Substitutions in a nanobody designed against bacterial dephospho-CoA kinase

Target, dephospho-CoA kinase: MNSHHFLVGLTGGIGSGKSAAADRLAELGAAVIDTDLIAHALTAPGGAAIEPIRAAFGDAVITVDGALDRKAMRDLAFSDPQARRQLEAIIHPAIRAESDRQIREARGPYAVLVVPLLIESNAYRDRYDRICVVDCPVDVQIARVMTRSHLPEDQVRAIIAVQSSREEKLAAADDVIDNSGDLASLYAQVDRLHARYLAAARATG

Starting nanobody: EVQLVESGGGVVQPGGSLRLSCVASRIISDIPLMAWYRQTPGNQRDWLATILDTGTTYYADSVKGRFTVSRDNAKNTVYLQMNSLRPEDTALYYCRDGGGRYWGQGTLVTVSS

Backbone model:
């Protein structure tokens, strides 16, 4: 039996509030799958990405417990663009395979895949039934990230600079959540989108 | 599911104005996102403007300050008011709800003297 779920891709820039939107959708009954959690599991002890990473980079990036040494790997990938590309060539297909599996096995009326760099991926339009972008002004993104993560402003701006622009995200979106206001406004928008996603999922089932 | 019909295109001189209309087959207040795009021959469609059911609007930098997206729920219509038109604005203009899979015929805007 092939269970093809109606699939929403949920994205937004760093500090946009996509986690709050995802949490609300999960509360409403959507099967929410978070690619950051998948990536973390793939690189934990015994994770599926550990042996390919060890083969590519050696034991120096593996902890004594058998996990990816995240600091060592981050430092190497930051200073060496080829190391970054090698790591991505291992991780991105593994995330794709595991997210596809979780979507197939998901329980709920539809699935939501949370992908921080959704628009930046190749052929992204083909994967999703709807792309939902959580948007807020760039200065709000910066303030939230600096407060939450204690990063200096220049580092936050560097992270934003490697993401697709706000204009690119808005141009690609099927749905936009405007997170320039309060949490109640966010929830009201999410609740309306959830009702639309339920209706669309029933029509395609 | 939603049928959208664009109209209001035509020929206008540089510096002129046009108002495009997009009439929907169902109540636009139930459509979370309506957007305008344009296309010149041989190029991809360019996003221009978005209006949400909350009233929030977004604009591409190329048209910000010259174009205004709005809606009139009584007429079930979304508008694109285009001011200070330039020859570079000559294109086929489309509206779209966020969930539409197909592009219609659009409405042609020609800016020339």
């Amino acid at each position: 039996m092939n269970s093809h779920h109606f699939l929403v891709g949920l994205t937004g820039g760093i500090g946009s509030g996509k986690s709050a939107a995802a949490d609300r959708l999960a509360e409403l009954g959507a099967a929410v799958i978070d690619t950051d959690l998948i990536a973390h599991a793939l690189t934990a002890p015994g994770g599926a990405a550990i042996e390919p990473i060890r083969a590519a980079f050696g034991d120096a990036v593996i902890t004594v417990d058998g996990a990816l040494d995240r600091k060592a790997m981050r430092d190497l990938a930051f200073s060496d663009p080829q190391a970054r590309r090698q790591l991505e060539a291992i991780i991105h297909p593994a995330i794709r395979a595991e997210s596809d599996r979780q979507i197939r096995e998901a329980r709920g009326p539809y699935a939501v895949l949370v992908v921080p760099l959704l628009i930046e991926s190749n052929a992204y339009r083909d994967r999703y039934d709807r792309i939902c972008v959580v948007d807020c002004p760039v200065d709000v993104q910066i303030a939230r990230v600096m407060t939450r993560s204690h990063l200096p402003e220049d580092q936050v701006r560097a992270i934003i600079a490697v993401q697709s622009s706000r204009e690119e995200k808005l141009a690609a979106a099927d749905d936009v959540i405007d997170n320039s206001g309060d949490l109640a406004s966010l929830y009201a928008q999410v609740d309306r989108l959830h009702a639309r996603y339920l209706a669309a999922a029933r029509a395609t089932g | 599911e939603v049928q959208l019909v664009e109209s209001g295109g035509g020929v206008v001189q540089p510096g002129g104005s046009l108002r495009l209309s997009c009439v929907a087959s169902r109540i636009i207040s139930d459509i979370p996102l309506m957007a305008w795009y344009r296309q010149t021959p041989g190029n991809q469609r360019d996003w221009l403007a978005t209006i949400l059911d909350t009233g929030t609007t977004y604009y591409a930098d190329s048209v910000k300050g010259r174009f205004t997206v709005s809606r009139d729920n009584a007429k079930n219509t979304v508008y694109l008011q285009m001011n200070s038109l330039r020859p570079e604005d000559t294109a086929l203009y489309y509206c779209r709800d966020g969930g539409g899979r197909y592009w219609g015929q659009g409405t042609l805007v020609t800016v020339s003297s």

The site centres on target residues D174, D175, V176 and D178, an acidic stretch with a hydrophobic valine in it. One flanking target helix presents E167, L170 and A171, and another presents R192, L193 and R196. In the starting design, the binder's L33, L52 and Y58 gather around target V176, while its framework residues Y37 and W47 meet the first helix.

Each chain is numbered sequentially, without an antibody numbering scheme, and residues belong to the binder unless marked as the target's. All structures and binding effects described here are computed predictions, and none has been measured.

1. T56K, in CDR2, outperforms the starting design in silico. The threonine hydrogen-bonds to target D178, whereas the lysine lies against that aspartate and forms a salt bridge. A positive charge probably suits the carboxylate better than a neutral hydroxyl does. A close approach between the like charges of R26 and target R196 also disappears. This variant becomes the running best.

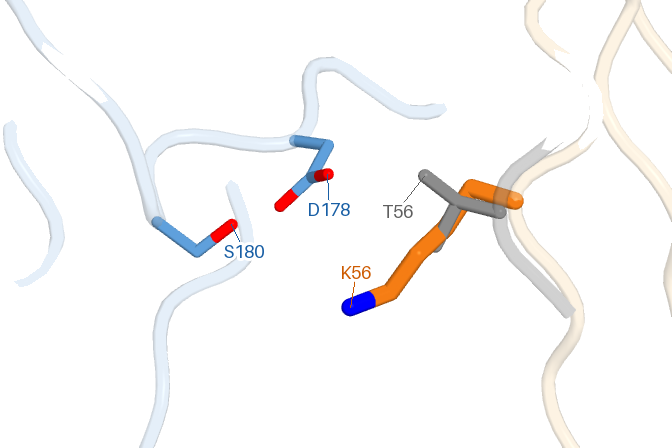
T56K beside target D178 and S180, with the old side chain in gray, the new one in orange and target residues in blue. In every panel, a dashed line is a polar contact in that particular model; the text counts only contacts that most of the models share.

2. R96P, in CDR3, underperforms the running best by a wide margin in silico. The arginine only grazes target A171 in the running best, yet the variant cannot be placed reliably on the target. So light a contact does not explain the loss; proline may distort the backbone at the base of the loop. R96 stays.

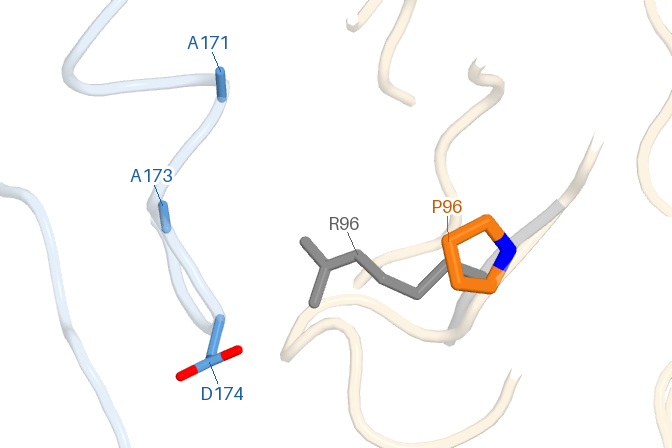
R96P overlaid on the earlier pose, with target A171, A173 and D174.

3. With P32G in CDR1, the design outperforms the running best in silico. Proline rests against target L193 and R196, while glycine only brushes R196, and the neighbouring L33 gains contact with target D174. Removing the rigid ring may let the loop settle more favorably. G32 is carried forward alongside K56.

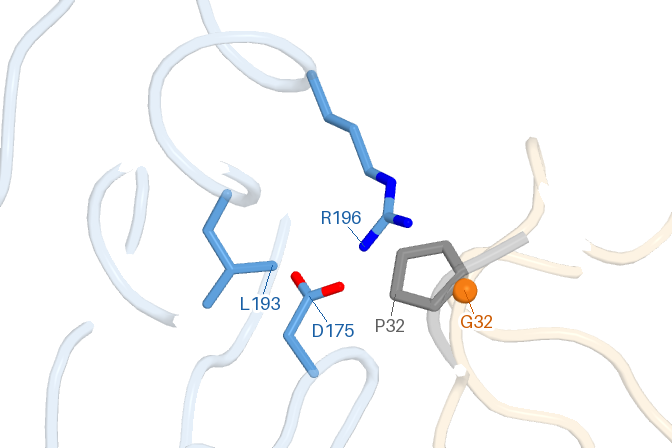
P32G with target D175, L193 and R196.

4. The CDR1 substitution I31Y markedly underperforms in silico and is dropped. Isoleucine makes no lasting contact with the target, and tyrosine scarcely reaches target R196. The contacts leave the result unexplained, although I31 may help to shape the loop.

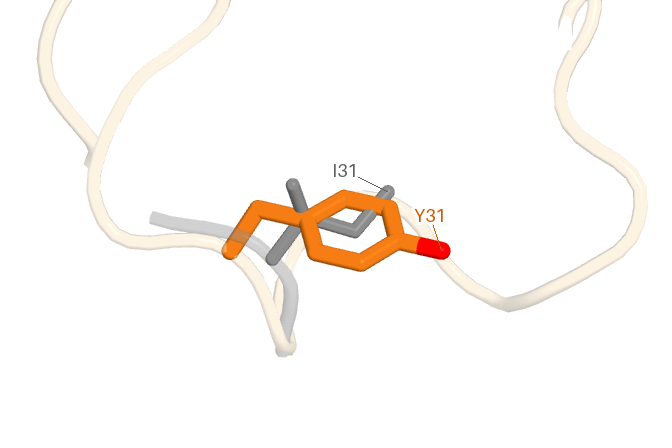
I31Y, with no target residue near enough to be drawn.

5. G32S/G100P, spanning CDR1 and CDR3, outperforms the running best in silico. Where glycine only brushes target R196, serine lies against it and hydrogen-bonds to target D175. Position 100 has no stable target contact as either glycine or proline. Serine plausibly adds a polar contact without restoring the rigidity of the original P32, but P100 could also help by stiffening CDR3, so neither can be credited alone. Both join the running best.

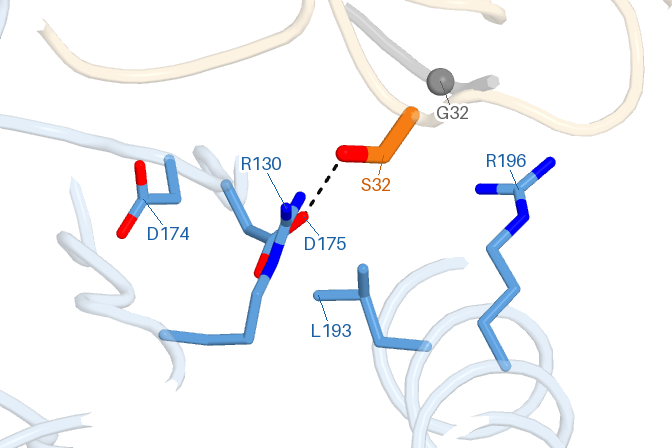
G32S with target R130, D174, D175, L193 and R196.

6. D53G/R101N, in CDR2 and CDR3, underperforms heavily in silico. D53 forms salt bridges with target R192 and R196, while R101 pairs with target D174 and hydrogen-bonds to the backbone of target R125 and Y128. Neither replacement holds a contact, and S29 loses its backbone hydrogen bond to target R196. Lost charge pairing is a likely cause, though this round cannot divide it between the positions. Neither substitution is kept.

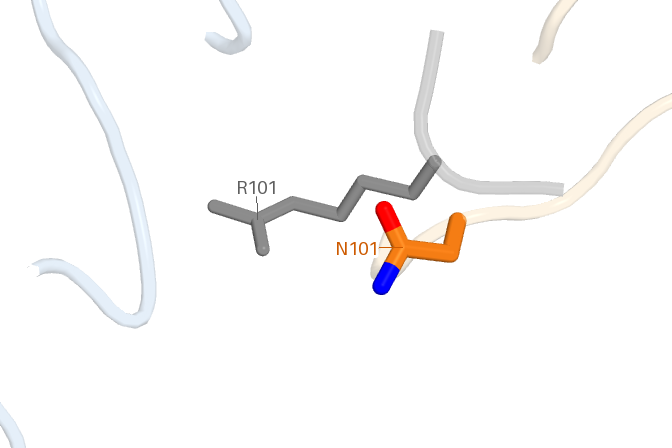
R101N with the earlier binder overlaid on the new pose and no target residue within drawing range.

7. In silico, Y58R/G98H in CDR2 and CDR3 greatly underperforms the running best. Y58 hydrogen-bonds to target D135 and covers target L170 and V176, and G98 sits at the edge of target D174. The variant has no dependable binding pose, so its new contacts are unknown and either substitution could be responsible. The pair is discarded.

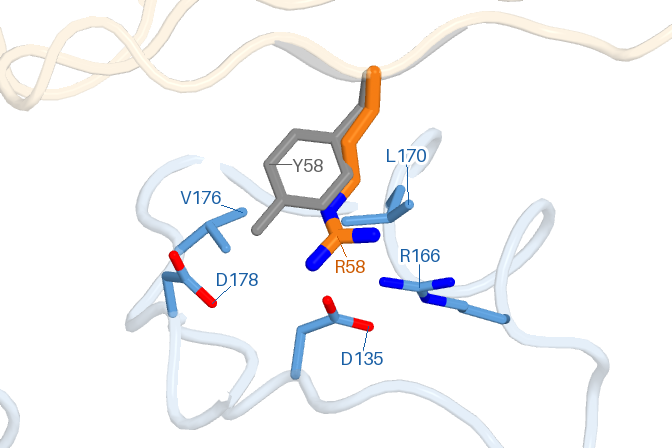
Y58R overlaid on the earlier pose, with target D135, R166, L170, V176 and D178.

8. D53G alone underperforms in silico and is not retained. The salt bridges to target R192 and R196 vanish, as do the backbone hydrogen bond from D30 to target R196 and a salt bridge from R96 to target D174. The setback is smaller than in round 6, which suggests that R101N adds a cost of its own there.

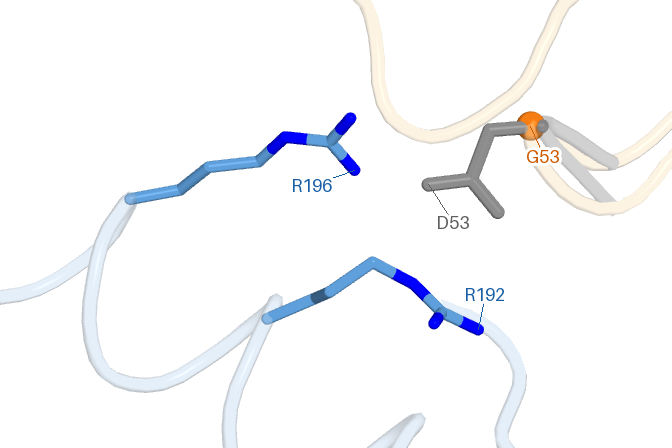
D53G with target R192 and R196.

9. G98Y, in CDR3, underperforms sharply in silico. Glycine makes only glancing contact with target D174, and with tyrosine no convincing pose emerges. The ring may not fit here, or the loop may need a backbone shape that glycine adopts easily. G98 remains.

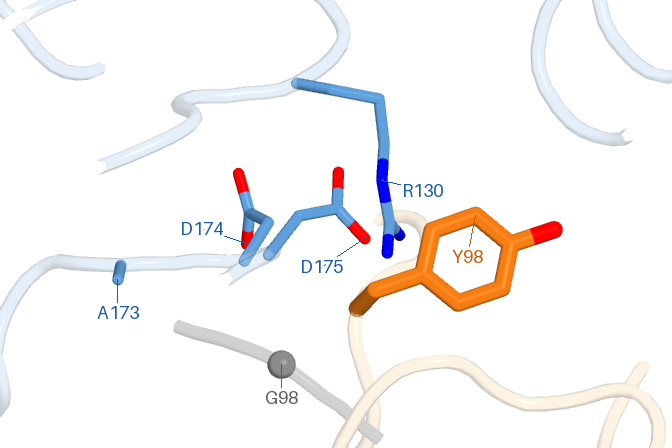
G98Y overlaid on the earlier pose, with target R130, A173, D174 and D175.

10. The variant carrying K56N underperforms the running best in silico. A hydrogen bond replaces the salt bridge to target D178, and Y58 gains a hydrogen bond to the same aspartate. Threonine and asparagine both offer neutral hydrogen bonds and both trail lysine, pointing to charge as the useful feature. K56 is kept.

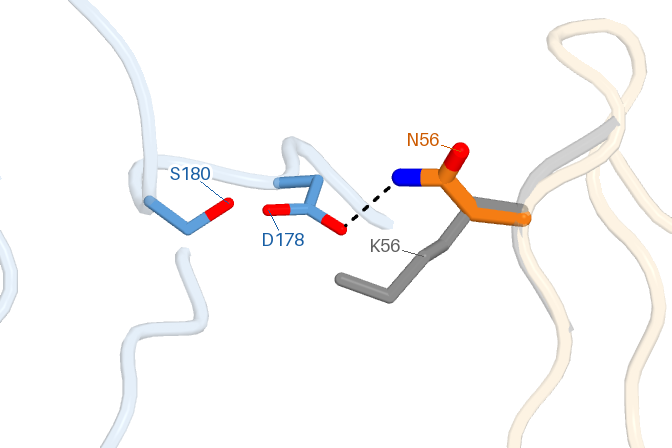
K56N with target D178 and S180.

11. D53S underperforms in silico, leaving the running best unchanged. Serine makes only marginal contact with target R192, in place of the aspartate's salt bridges to target R192 and R196. A small polar group apparently cannot stand in for a negative charge beside these arginines.

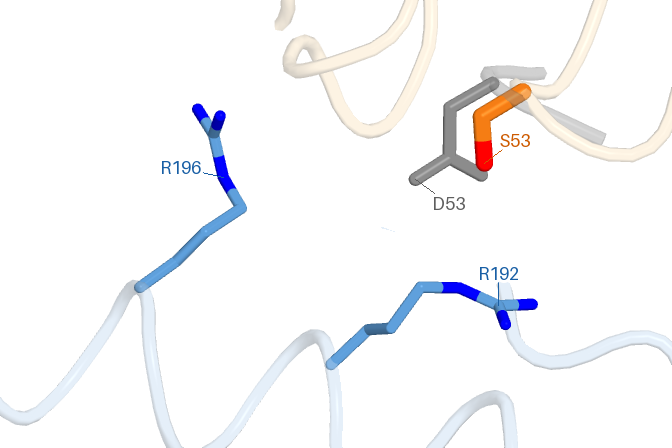
D53S with target R192 and R196.

12. L33W/R101K, in CDR1 and CDR3, underperforms by a large margin in silico and is set aside. In the running best, L33 fits against target D174, D175 and V176, and R101 links target D174 with the backbone of target R125 and Y128. The variant yields no trustworthy pose. Tryptophan may be too bulky, and lysine keeps the charge but lacks arginine's spread of hydrogen-bond donors; their effects cannot be separated here.

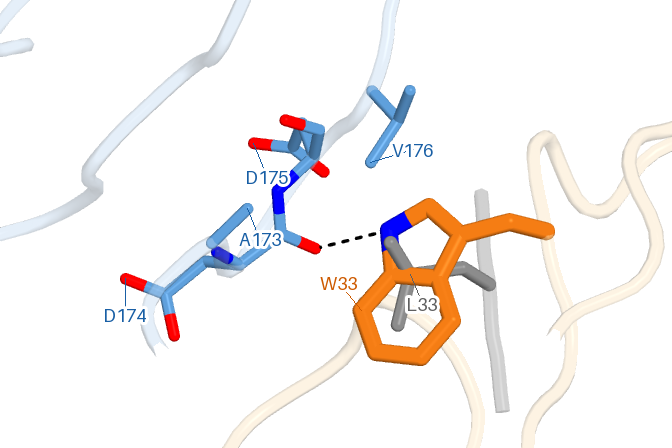
L33W with target A173, D174, D175 and V176.

13. On its own, Y58R severely underperforms in silico. The binder again cannot be placed with confidence, so this substitution is enough for a loss like that of round 7, whatever G98H contributes. Arginine could in principle pair with target D135, but it probably covers the hydrophobic target L170 and V176 less well than the tyrosine ring. Y58 stays.

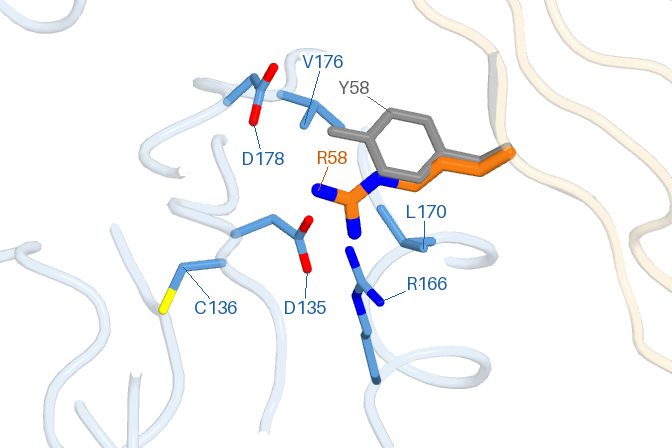
Y58R overlaid on the earlier pose, with target D135, C136, R166, L170, V176 and D178.

14. The pair Y58V/R101N strongly underperforms the running best in silico and is rejected. No reliable pose is found. Valine is hydrophobic but lacks tyrosine's reach and its hydroxyl for target D135, while asparagine gives up the charge that pairs with target D174. Either loss could matter, so the round does not establish how valine would fare alone.

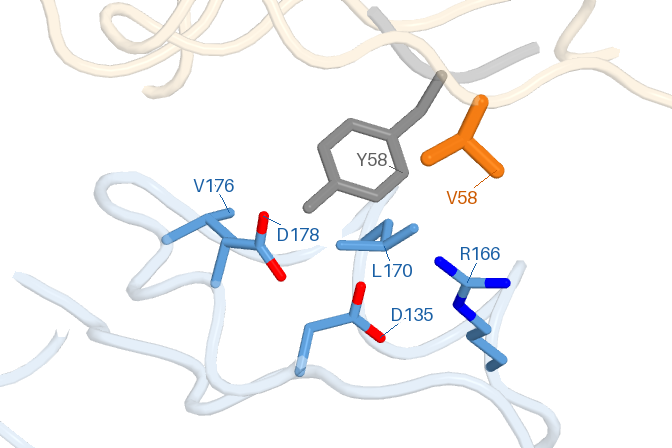
Y58V with target D135, R166, L170, V176 and D178.

15. L33H/P100H, in CDR1 and CDR3, underperforms greatly in silico. H33 stays against target D174 and D175 and hydrogen-bonds to the backbone of the former, but loses leucine's contact with target V176. Unlike proline, H100 engages the target, lying against its R125 and I131 and hydrogen-bonding to its D174 and the backbone of its R125. Lost hydrophobic contact may outweigh these additions, though neither substitution is isolated. Both are dropped.

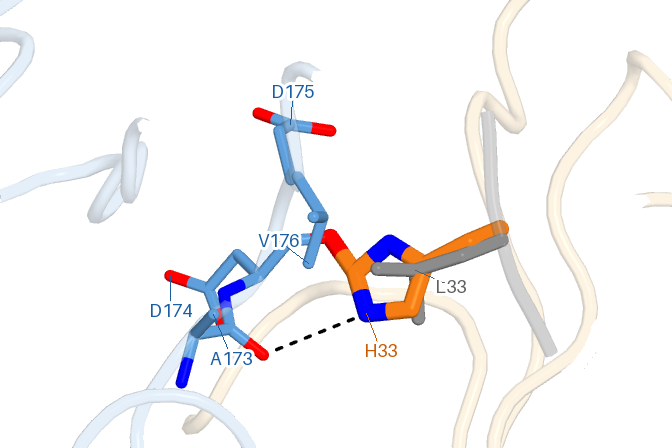
L33H with target A173, D174, D175 and V176.

16. With L33F, the design markedly underperforms in silico. Phenylalanine keeps contact with target D174 and D175 but not V176, and S29 loses its backbone hydrogen bond to target R196. Every variant with a ring at position 33 fares much worse, suggesting that leucine's size and branched shape matter beyond hydrophobicity. L33 is retained.

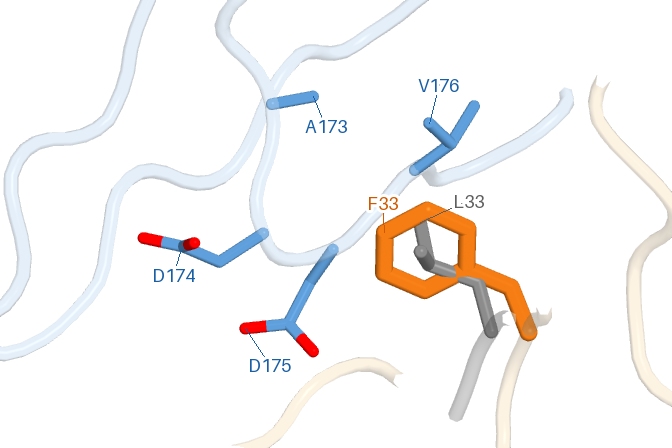
L33F with target A173, D174, D175 and V176.

17. D53E performs about level with the running best in silico. Glutamate preserves the salt bridges to target R192 and R196. Elsewhere, P100 gains a backbone hydrogen bond to target R125, and R96 loses its salt bridge to target D174. Set against glycine and serine, this implies that charge matters more than exact length at position 53. The running best keeps D53.

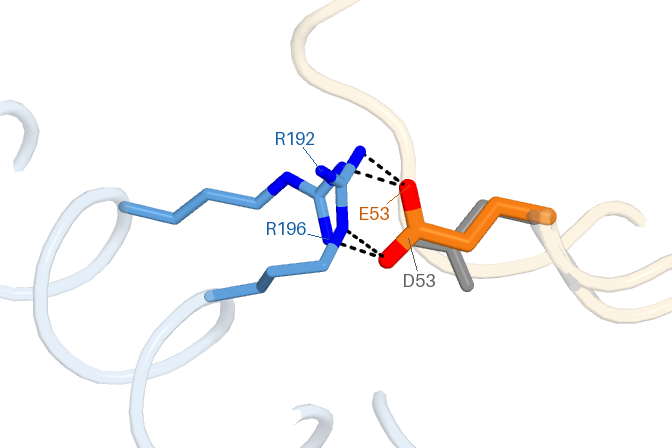
D53E with target R192 and R196.

The best design overall comes from round 5. It differs from the start by P32S/T56K/G100P, far outperforms it in silico, and has a confidently predicted interface.

Final nanobody: EVQLVESGGGVVQPGGSLRLSCVASRIISDISLMAWYRQTPGNQRDWLATILDTGKTYYADSVKGRFTVSRDNAKNTVYLQMNSLRPEDTALYYCRDGGPRYWGQGTLVTVSS

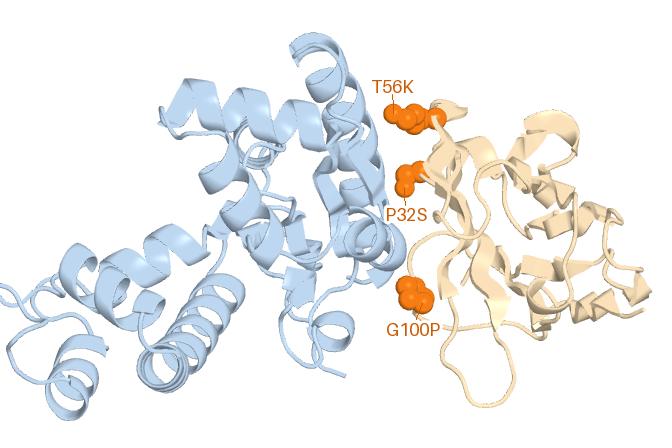
The final complex, with the target in pale blue, the binder in pale orange and side chains that differ from the start as orange spheres.

Against this target, the predictions favor a closely fitted hydrophobic centre surrounded by complementary charges. At the centre, they favor leucine at position 33 against target V176, and tyrosine at 58 to cover target L170 and V176 while reaching target D135. Y37, W47 and L52 also contact this region, but no round tests them.

Around the centre, the predictions favor a positive side chain at 56 for target D178, and aspartate or glutamate at 53 for target R192 and R196. Arginine at 101 appears suited to target D174 and the nearby backbone, although it is only ever replaced together with another residue. A small residue is preferred to proline at 32, with serine, accompanied by P100, doing best.

The changes to avoid, for predicted binding, are rings at 33, arginine at 58, loss of charge at 53 or 56, proline at 96, and tyrosine at 31 or 98. Positions 31 and 98 show that a loop residue with little or no target contact can still be costly to replace.